The starting design was a nanobody set against a rhodanese domain-containing protein from Naegleria. Both chains are numbered sequentially here.

Target: MAKLITKQELSSLLQTNPSHVVLLDVREPSEYTSSDLPAIHSSAHNIPINTLKEAFHLNDTEFKNKYGFEKPKPTDSIVCYCKLGGRAQKATDTLAELGYENVRCFKGSASEWWSN

Starting nanobody: QVQLVESGGGLVQPGGRLRLSCAASGFTDNNYITQWYRQSPGTERELVAAISPDGRVTDYGDSVKGRFTISRDNAKTTVYLEMNSLKPEDTATYYCSAVRGKTDYWGRGTQVTVSS

This is the structural model for those sequences.
Amino acid sequence: MAKLITKQELSSLLQTNPSHVVLLDVREPSEYTSSDLPAIHSSAHNIPINTLKEAFHLNDTEFKNKYGFEKPKPTDSIVCYCKLGGRAQKATDTLAELGYENVRCFKGSASEWWSN
Amino acid sequence: QVQLVESGGGLVQPGGRLRLSCAASGFTDNNYITQWYRQSPGTERELVAAISPDGRVTDYGDSVKGRFTISRDNAKTTVYLEMNSLKPEDTATYYCSAVRGKTDYWGRGTQVTVSS
């Protein structure tokens, strides 16, 4: 069971220490680049849910070349989000199975982030 | 205490239609995401559809896009799943889930069987 993080907690983290969390947007690229529900923060990296497991089997060099950021270490703080939480839950469960210890799911995701 | 009660499942022929309902009680307001999941024996639970608290943002699993429609009626505190063009592959127990902050709530499920 992956742990959850609220909008309020995530907003506080991103406001004060955005470099202390790896923020993963697990939506499709067309959603990630869309103006309809934009990425929730400029630090968000896009890895679609259907390729996430394959992505995390890449070595550090291959990962950085493909995705443009450092592959998270198993102890790094990671937050996953998507549109409405379903894909993000699957993402956090997948990373936990791969040995990532500090993965949280922002279940409200982009829809909650941009809601009033 | 929060309760979610699914209804509307049953036996239907391929090509048929069903409407599932998820009636919620015990919430103090409508500020929660609702999701439909399904699971067949021997398989992992899969996301079917999700809907934002105000009903304006929806998401669907790839296998049901174009056939299923999620909606909500906040006056009745009920979320619906309209299922059209049903296939034997849609046979499963369907569960609704509500997400509020760090808490997931789950119903007991309703069986949908698509068979000639």
């Amino acid at each position: 069971m992956a742990k959850l993080i609220t909008k309020q907690e995530l907003s506080s983290l991103l406001q004060t220490n955005p470099s202390h969390v790896v923020l993963l947007d697990v939506r499709e690229p067309s959603e990630y680049t869309s103006s309809d529900l934009p990425a929730i923060h400029s630090s968000a990296h896009n890895i679609p849910i259907n390729t996430l497991k394959e992505a995390f089997h890449l070595n550090d060099t291959e990962f950085k070349n493909k995705y443009g950021f450092e592959k998270p270490k198993p102890t790094d703080s990671i937050v996953c989000y998507c549109k409405l939480g379903g894909r993000a839950q699957k993402a956090t469960d997948t990373l936990a199975e791969l040995g990532y210890e500090n993965v949280r799911c922002f279940k409200g995701s982009a829809s909650e982030w941009w809601s009033n | 205490q929060v309760q979610l009660v699914e209804s509307g499942g049953g036996l239907v022929q391929p090509g048929g239609r069903l409407r599932l309902s998820c009636a919620a009680s015990g919430f103090t307001d409508n500020n929660y995401i609702t999701q439909w999941y399904r699971q067949s024996p021997g398989t992992e639970r899969e996301l079917v559809a999700a809907i934002s608290p105000d009903g304006r943002v929806t998401d669907y699993g790839d296998s049901v896009k174009g056939r299923f429609t999620i909606s909500r009626d906040n006056a009745k505190t009920t979320v619906y799943l309209e299922m059209n063009s049903l296939k034997p592959e849609d046979t499963a127990t369907y569960y609704c889930s509500a997400v509020r902050g760090k808490t997931d709530y789950w119903g007991r499920g309703t069986q949908v069987t698509v068979s000639s």

Nanobody residues Ile33 and Gln35 in CDR1, and Ala50 and Val57 in CDR2, gathered around target Leu84. Nearby, the nanobody's Asp59 formed a salt bridge with target Arg87, while CDR3 reached target Leu4, Thr6, Glu9 and Lys107. All structures and outcomes were computed, and none was confirmed by experiment. Each round mutated the best nanobody so far, called the reference.

Round one changed isoleucine 51 to leucine, aspartate 59 to threonine and aspartate 104 to tryptophan. Ile51 had grazed target Leu84, and the aspartates had paired with target Arg87 and Lys107. Against the reference, this variant likely lost heavily on binding. No reliable pose emerged, perhaps because two salt bridges were removed together.

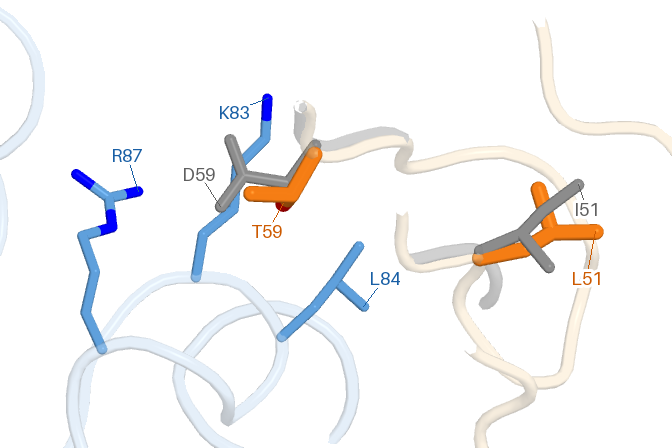
Threonine 59 and leucine 51 are overlaid on the earlier pose near target Lys83, Leu84 and Arg87, with old side chains gray, new ones orange and target residues blue. Dashes in these pictures mark polar contacts in a single prediction; only those that persist from model to model count as bonds in the text.

Round two changed alanine 50 to serine, lysine 102 to leucine and aspartate 104 to lysine. These had contacted target Leu84, Glu9 and Lys107, respectively. Predicted affinity decreased sharply. The pose became uncertain, and placing a positive charge beside target Lys107 may have contributed.

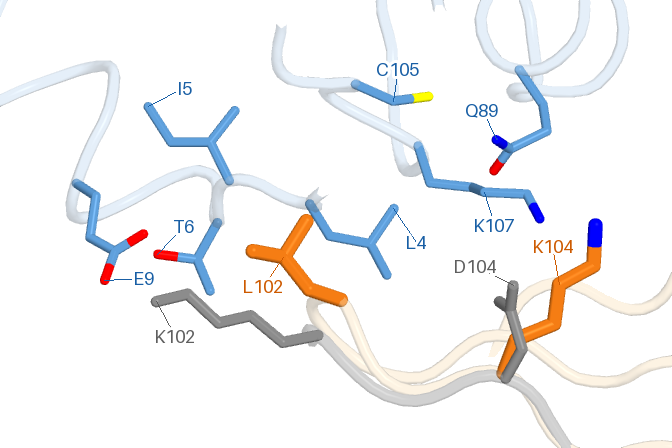
Leucine 102 and lysine 104 are overlaid on the earlier pose near target Glu9 and Lys107.

Round three changed valine 57 to glutamate, lysine 102 to glutamate and aspartate 104 to glutamate. Val57 had rested against target Lys83, Leu84 and Ser111, while the other two held salt bridges. The modelled interaction benefited, and this became the reference. Glu57 gained a salt bridge to target Lys83, and Glu104 kept the one to Lys107. Those pairings may have outweighed the like charges now facing each other: Glu57 near target Asp36, and Glu102 near target Glu9.

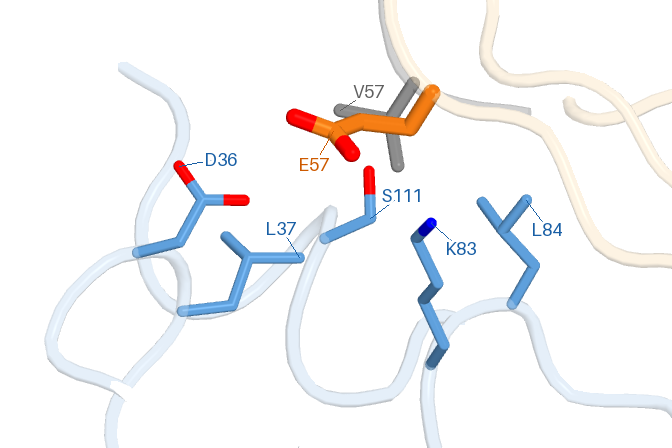
The valine 57 to glutamate mutation is shown with target Asp36, Lys83 and Leu84.

Round four changed valine 99 to alanine and glutamate 102 to threonine, both in CDR3. Val99 had touched target Lys107, and Glu102 target Thr6. The pair improved predicted affinity and was carried forward. Ala99 still reached Lys107, while Thr102 settled against target Leu4 and Ile5. Relief of the repulsion with Glu9 is plausible, but neither mutation was tested alone.

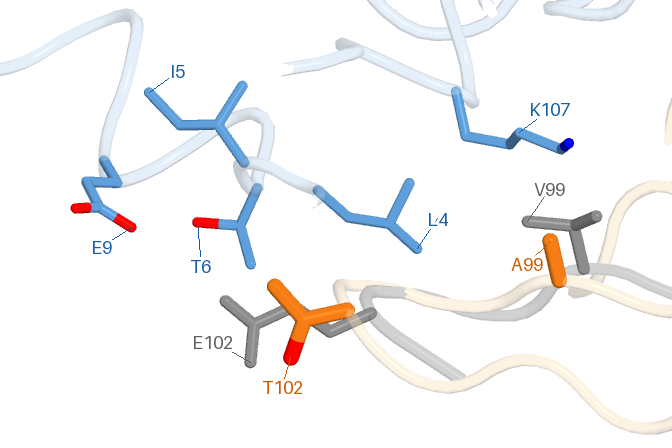
Threonine 102 and alanine 99 are shown with target Leu4, Ile5, Glu9 and Lys107.

Round five changed glutamine 35 to arginine, isoleucine 51 to phenylalanine and serine 52 to arginine. Gln35 had hydrogen-bonded to target Lys107 and the Leu84 backbone; the others had only brushed the target. The variant likely bound far less well than the reference. It had no dependable pose, possibly because three larger side chains crowded Leu84.

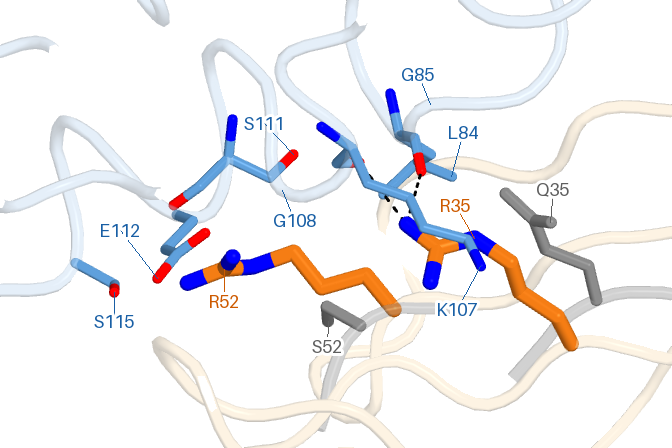
Arginines replacing glutamine 35 and serine 52 are shown with target Leu84, Lys107 and Ser111.

Round six changed isoleucine 51 to glutamate, serine 52 to histidine and glutamate 57 to tyrosine. The first two had skimmed target Leu84, and Glu57 had paired with target Lys83. Computed affinity dropped steeply. With no trustworthy pose, the contacts could not show which mutation was responsible.

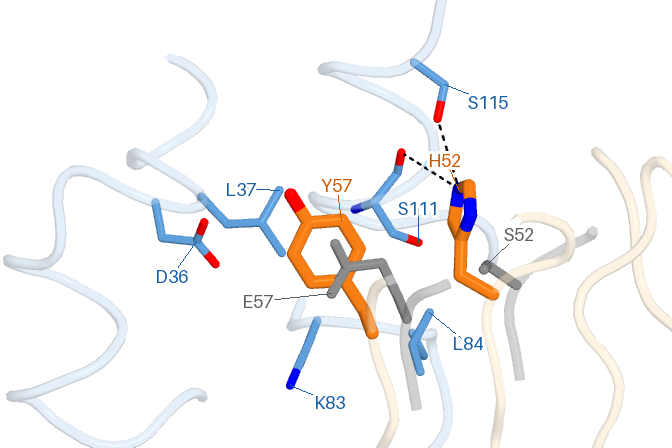
Tyrosine 57 and histidine 52 are shown with target Asp36, Lys83 and Leu84.

Round seven changed isoleucine 33 to proline, alanine 50 to glycine and alanine 99 to valine. These had lain against target Gly108, Leu84 and Lys107, respectively. The predicted interaction suffered badly. Pro33 made no lasting contact, and Gly50 hardly reached Leu84. Val99 touched target Leu4 and Lys107 and had served in earlier references, so lost packing at 33 and 50 seems the likelier cause.

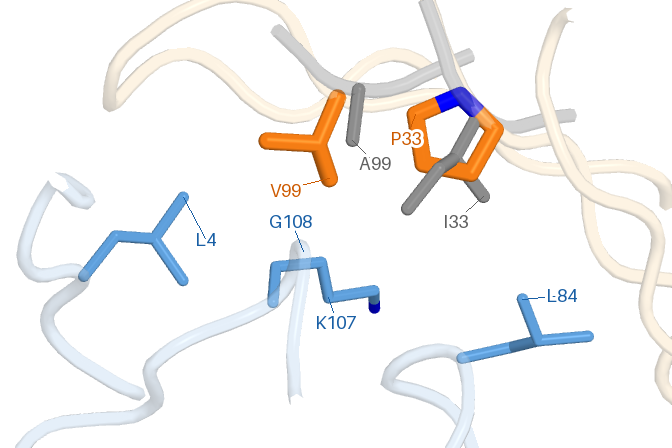
Valine 99 and proline 33 are shown with target Leu4, Leu84, Lys107 and Gly108.

Round eight changed aspartate 59 to glutamate, alanine 99 to aspartate and glutamate 104 to tryptophan. Asp59 had paired with target Arg87, and the other two had contacted target Lys107. The set greatly weakened predicted affinity. No pose was convincing; as in round one, both salt-bridging positions had been altered, although 59 stayed acidic this time.

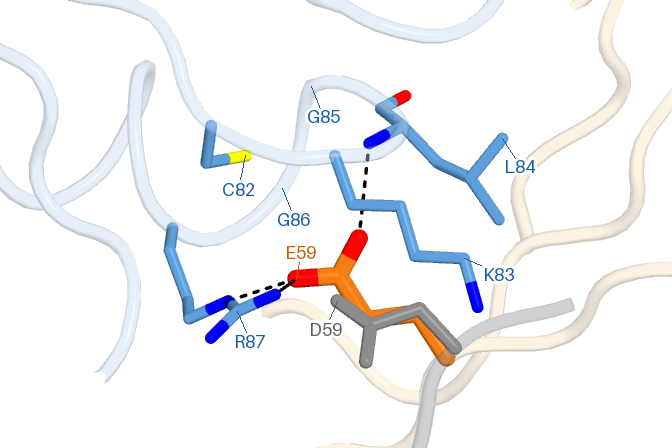
The aspartate 59 to glutamate mutation is shown with target Lys83, Gly86 and Arg87.

Round nine changed glutamate 57 to lysine, aspartate 59 to leucine and glycine 101 to alanine. The acids had paired with target Lys83 and Arg87, while Gly101 had grazed target Leu4 and Thr6. Against the reference, binding was likely much poorer. The pose was unresolved, plausibly because a positive target patch lost two partners and faced a new lysine.

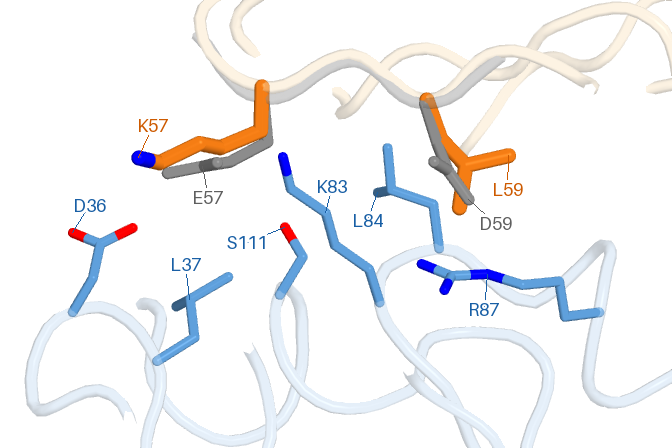
Lysine 57 and leucine 59 are overlaid on the earlier pose near target Lys83 and Arg87.

Round ten changed glutamate 57 to tyrosine, alanine 99 to tyrosine and threonine 102 to glutamate. Glu57 had sat between target Lys83 and Asp36, Ala99 against Lys107, and Thr102 against Leu4 and Ile5. Predicted affinity increased, giving a new reference.

Tyr57 hydrogen-bonded to target Asp36 and lay against Leu37, Lys83 and Leu84, while the nanobody's Arg56 gained a salt bridge to Asp36. Tyr99 covered target Lys107 and Gly108. Broader aromatic packing probably offset Glu102's return beside target Glu9. Tyr57 had also appeared in round six, which suggests its companion mutations caused that loss.

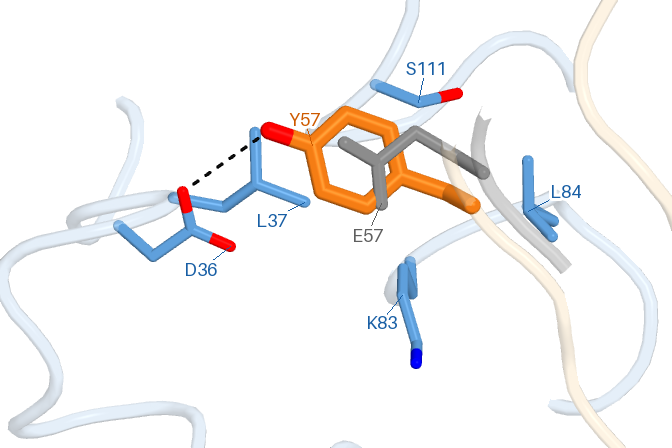
The glutamate 57 to tyrosine mutation is shown with target Asp36, Leu37, Lys83 and Leu84.

Round eleven changed isoleucine 33 to aspartate and glutamate 104 to histidine. Ile33 had packed against target Leu84 and Gly108, and Glu104 had paired with Lys107. The modelled interaction suffered greatly. Both replacements made only faint contact, so the variant apparently gave up nonpolar packing and a salt bridge together.

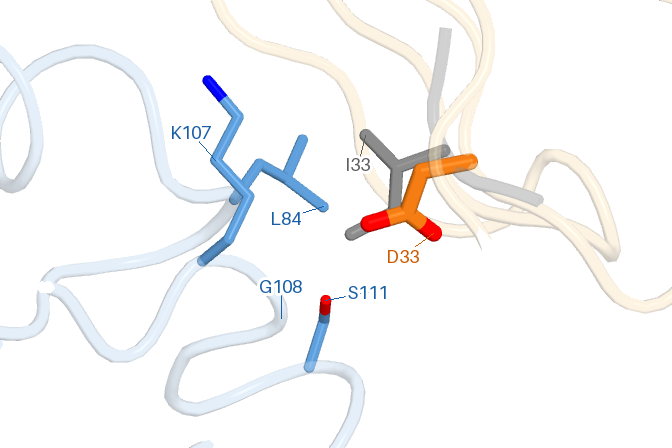
The isoleucine 33 to aspartate mutation is shown with target Leu84 and Gly108.

Round twelve changed isoleucine 33 to valine, glutamine 35 to tyrosine and serine 52 to methionine. Gln35 and Ser52 had only lightly touched target Leu84, beside the more closely packed Ile33. These mutations weakened predicted affinity considerably. Tyr35 hydrogen-bonded to the Leu84 backbone and Met52 reached target Ser111, but Val33 and Tyr99 both lacked the earlier contact with target Gly108. The new contacts seemingly could not compensate.

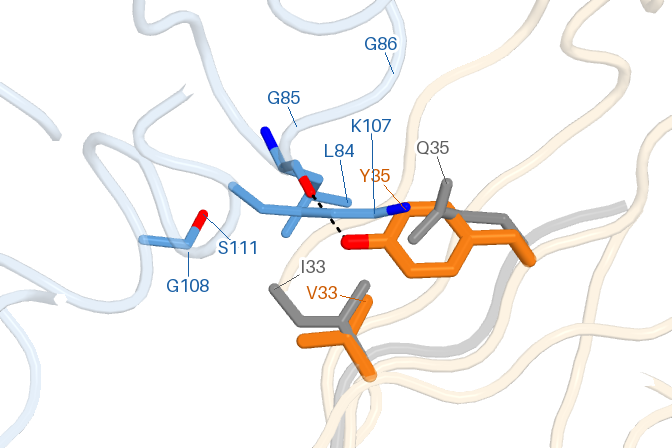
Tyrosine 35 and valine 33 are shown with target Leu84, Lys107 and Gly108.

Round thirteen changed arginine 56 to lysine, tyrosine 57 to threonine and glutamate 104 to tyrosine. The first two had held target Asp36, and Glu104 target Lys107. The variant likely fell far behind the reference on binding. Lys56 and Thr57 both left Asp36, and Tyr104 traded a salt bridge for packing and a hydrogen bond to target Gln89. The lost polar pairings probably mattered more.

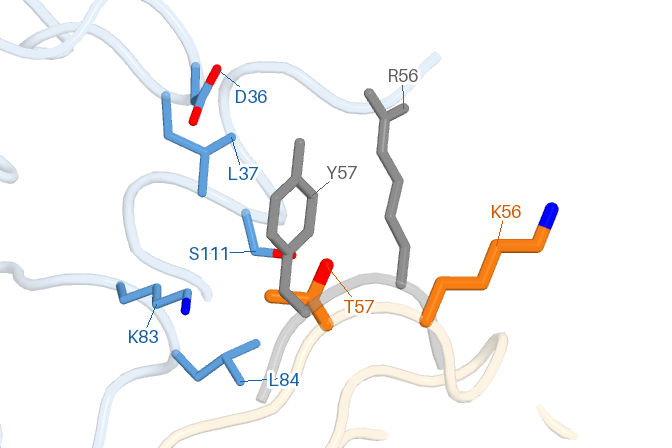
Threonine 57 and lysine 56 are shown with target Asp36, Leu37 and Lys83.

Round fourteen changed serine 52 to leucine, tyrosine 57 to tryptophan and tyrosine 99 to leucine. Ser52 had brushed target Leu84, while the tyrosines had covered the Asp36 and Lys107 regions. Computed affinity decreased drastically. No credible pose remained to explain why.

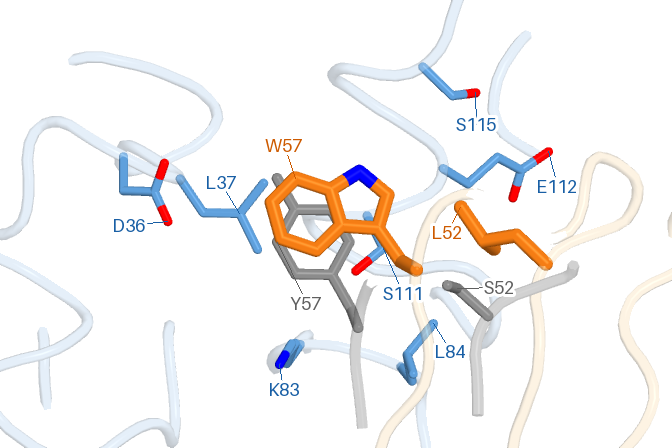
Tryptophan 57 and leucine 52 are shown with target Asp36, Leu84 and Ser111.

Round fifteen changed glutamine 35 to leucine, tyrosine 99 to aspartate and glutamate 102 to proline. Gln35 had grazed target Leu84, Gly86 and Lys107, Tyr99 had covered Lys107 and Gly108, and Glu102 had touched Thr6. The predicted interaction suffered severely. Leu35 made little contact, and Asp99 touched Lys107 without a salt bridge. Pro102 kept Thr6 and removed the repulsion with target Glu9, though it may have constrained the loop.

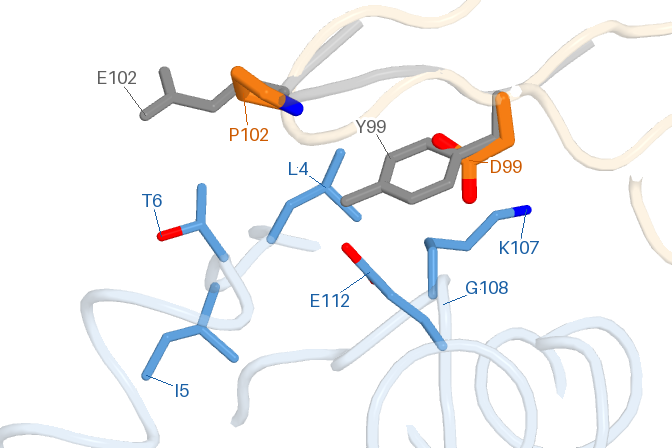
Aspartate 99 and proline 102 are shown with target Thr6, Lys107 and Gly108.

Round sixteen changed isoleucine 51 to methionine, tyrosine 57 to phenylalanine and aspartate 59 to lysine. Ile51 had skimmed target Leu84, Tyr57 had hydrogen-bonded to Asp36, and Asp59 had paired with Arg87. The combination strongly weakened predicted affinity and left no reliable pose. Phenylalanine lacks the hydrogen-bonding hydroxyl, and lysine would be expected to repel Arg87.

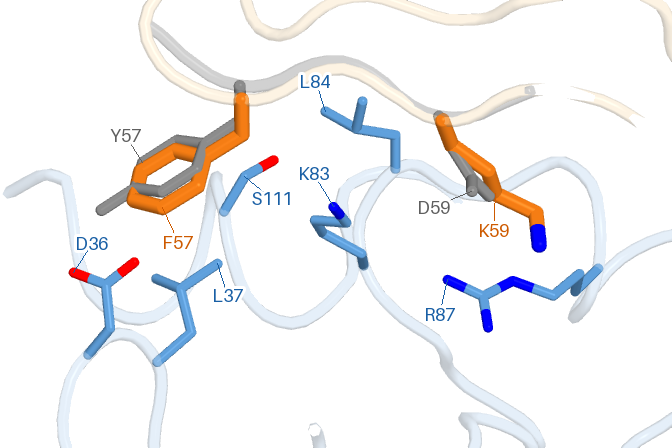
Phenylalanine 57 and lysine 59 are shown with target Asp36, Lys83 and Arg87.

The best design was therefore the round-ten variant, with a confidently modelled interface and far better predicted binding than the start. It carried Tyr57, Tyr99, Glu102 and Glu104.

Final nanobody: QVQLVESGGGLVQPGGRLRLSCAASGFTDNNYITQWYRQSPGTERELVAAISPDGRYTDYGDSVKGRFTISRDNAKTTVYLEMNSLKPEDTATYYCSAYRGETEYWGRGTQVTVSS

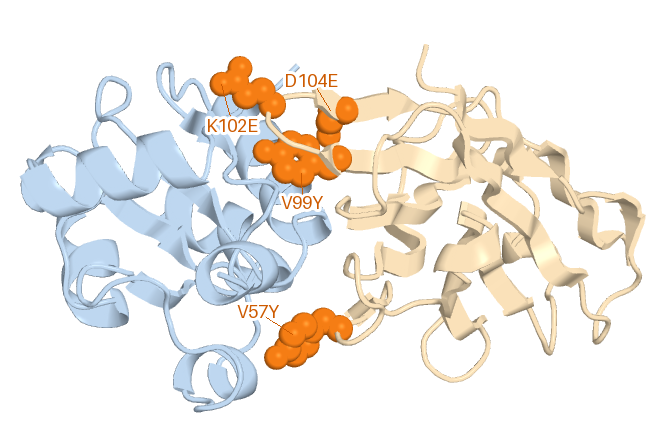
The final complex is shown with the target pale blue, the nanobody pale orange and side chains that differ from the start as orange spheres.

Because mutations always came in groups, these lessons are inferences. The predictions favor nonpolar packing around target Leu84 and Gly108, supplied by the nanobody's Ile33 and Ala50, with complementary charges around it: Asp59 for target Arg87, an acid at 104 for target Lys107, and Arg56 for target Asp36. They also favor tyrosine at 57, where it can both pack and hydrogen-bond, and at 99, over target Lys107 and Gly108. Position 102 accepted lysine, threonine and glutamate, so its charge seems secondary.

The predictions argue against positive side chains facing target Lys83, Arg87 or Lys107, smaller residues at 33, and larger ones at 52. Every variant that altered Gln35, Ile51 or Asp59 also fared much worse, so these are best left in place.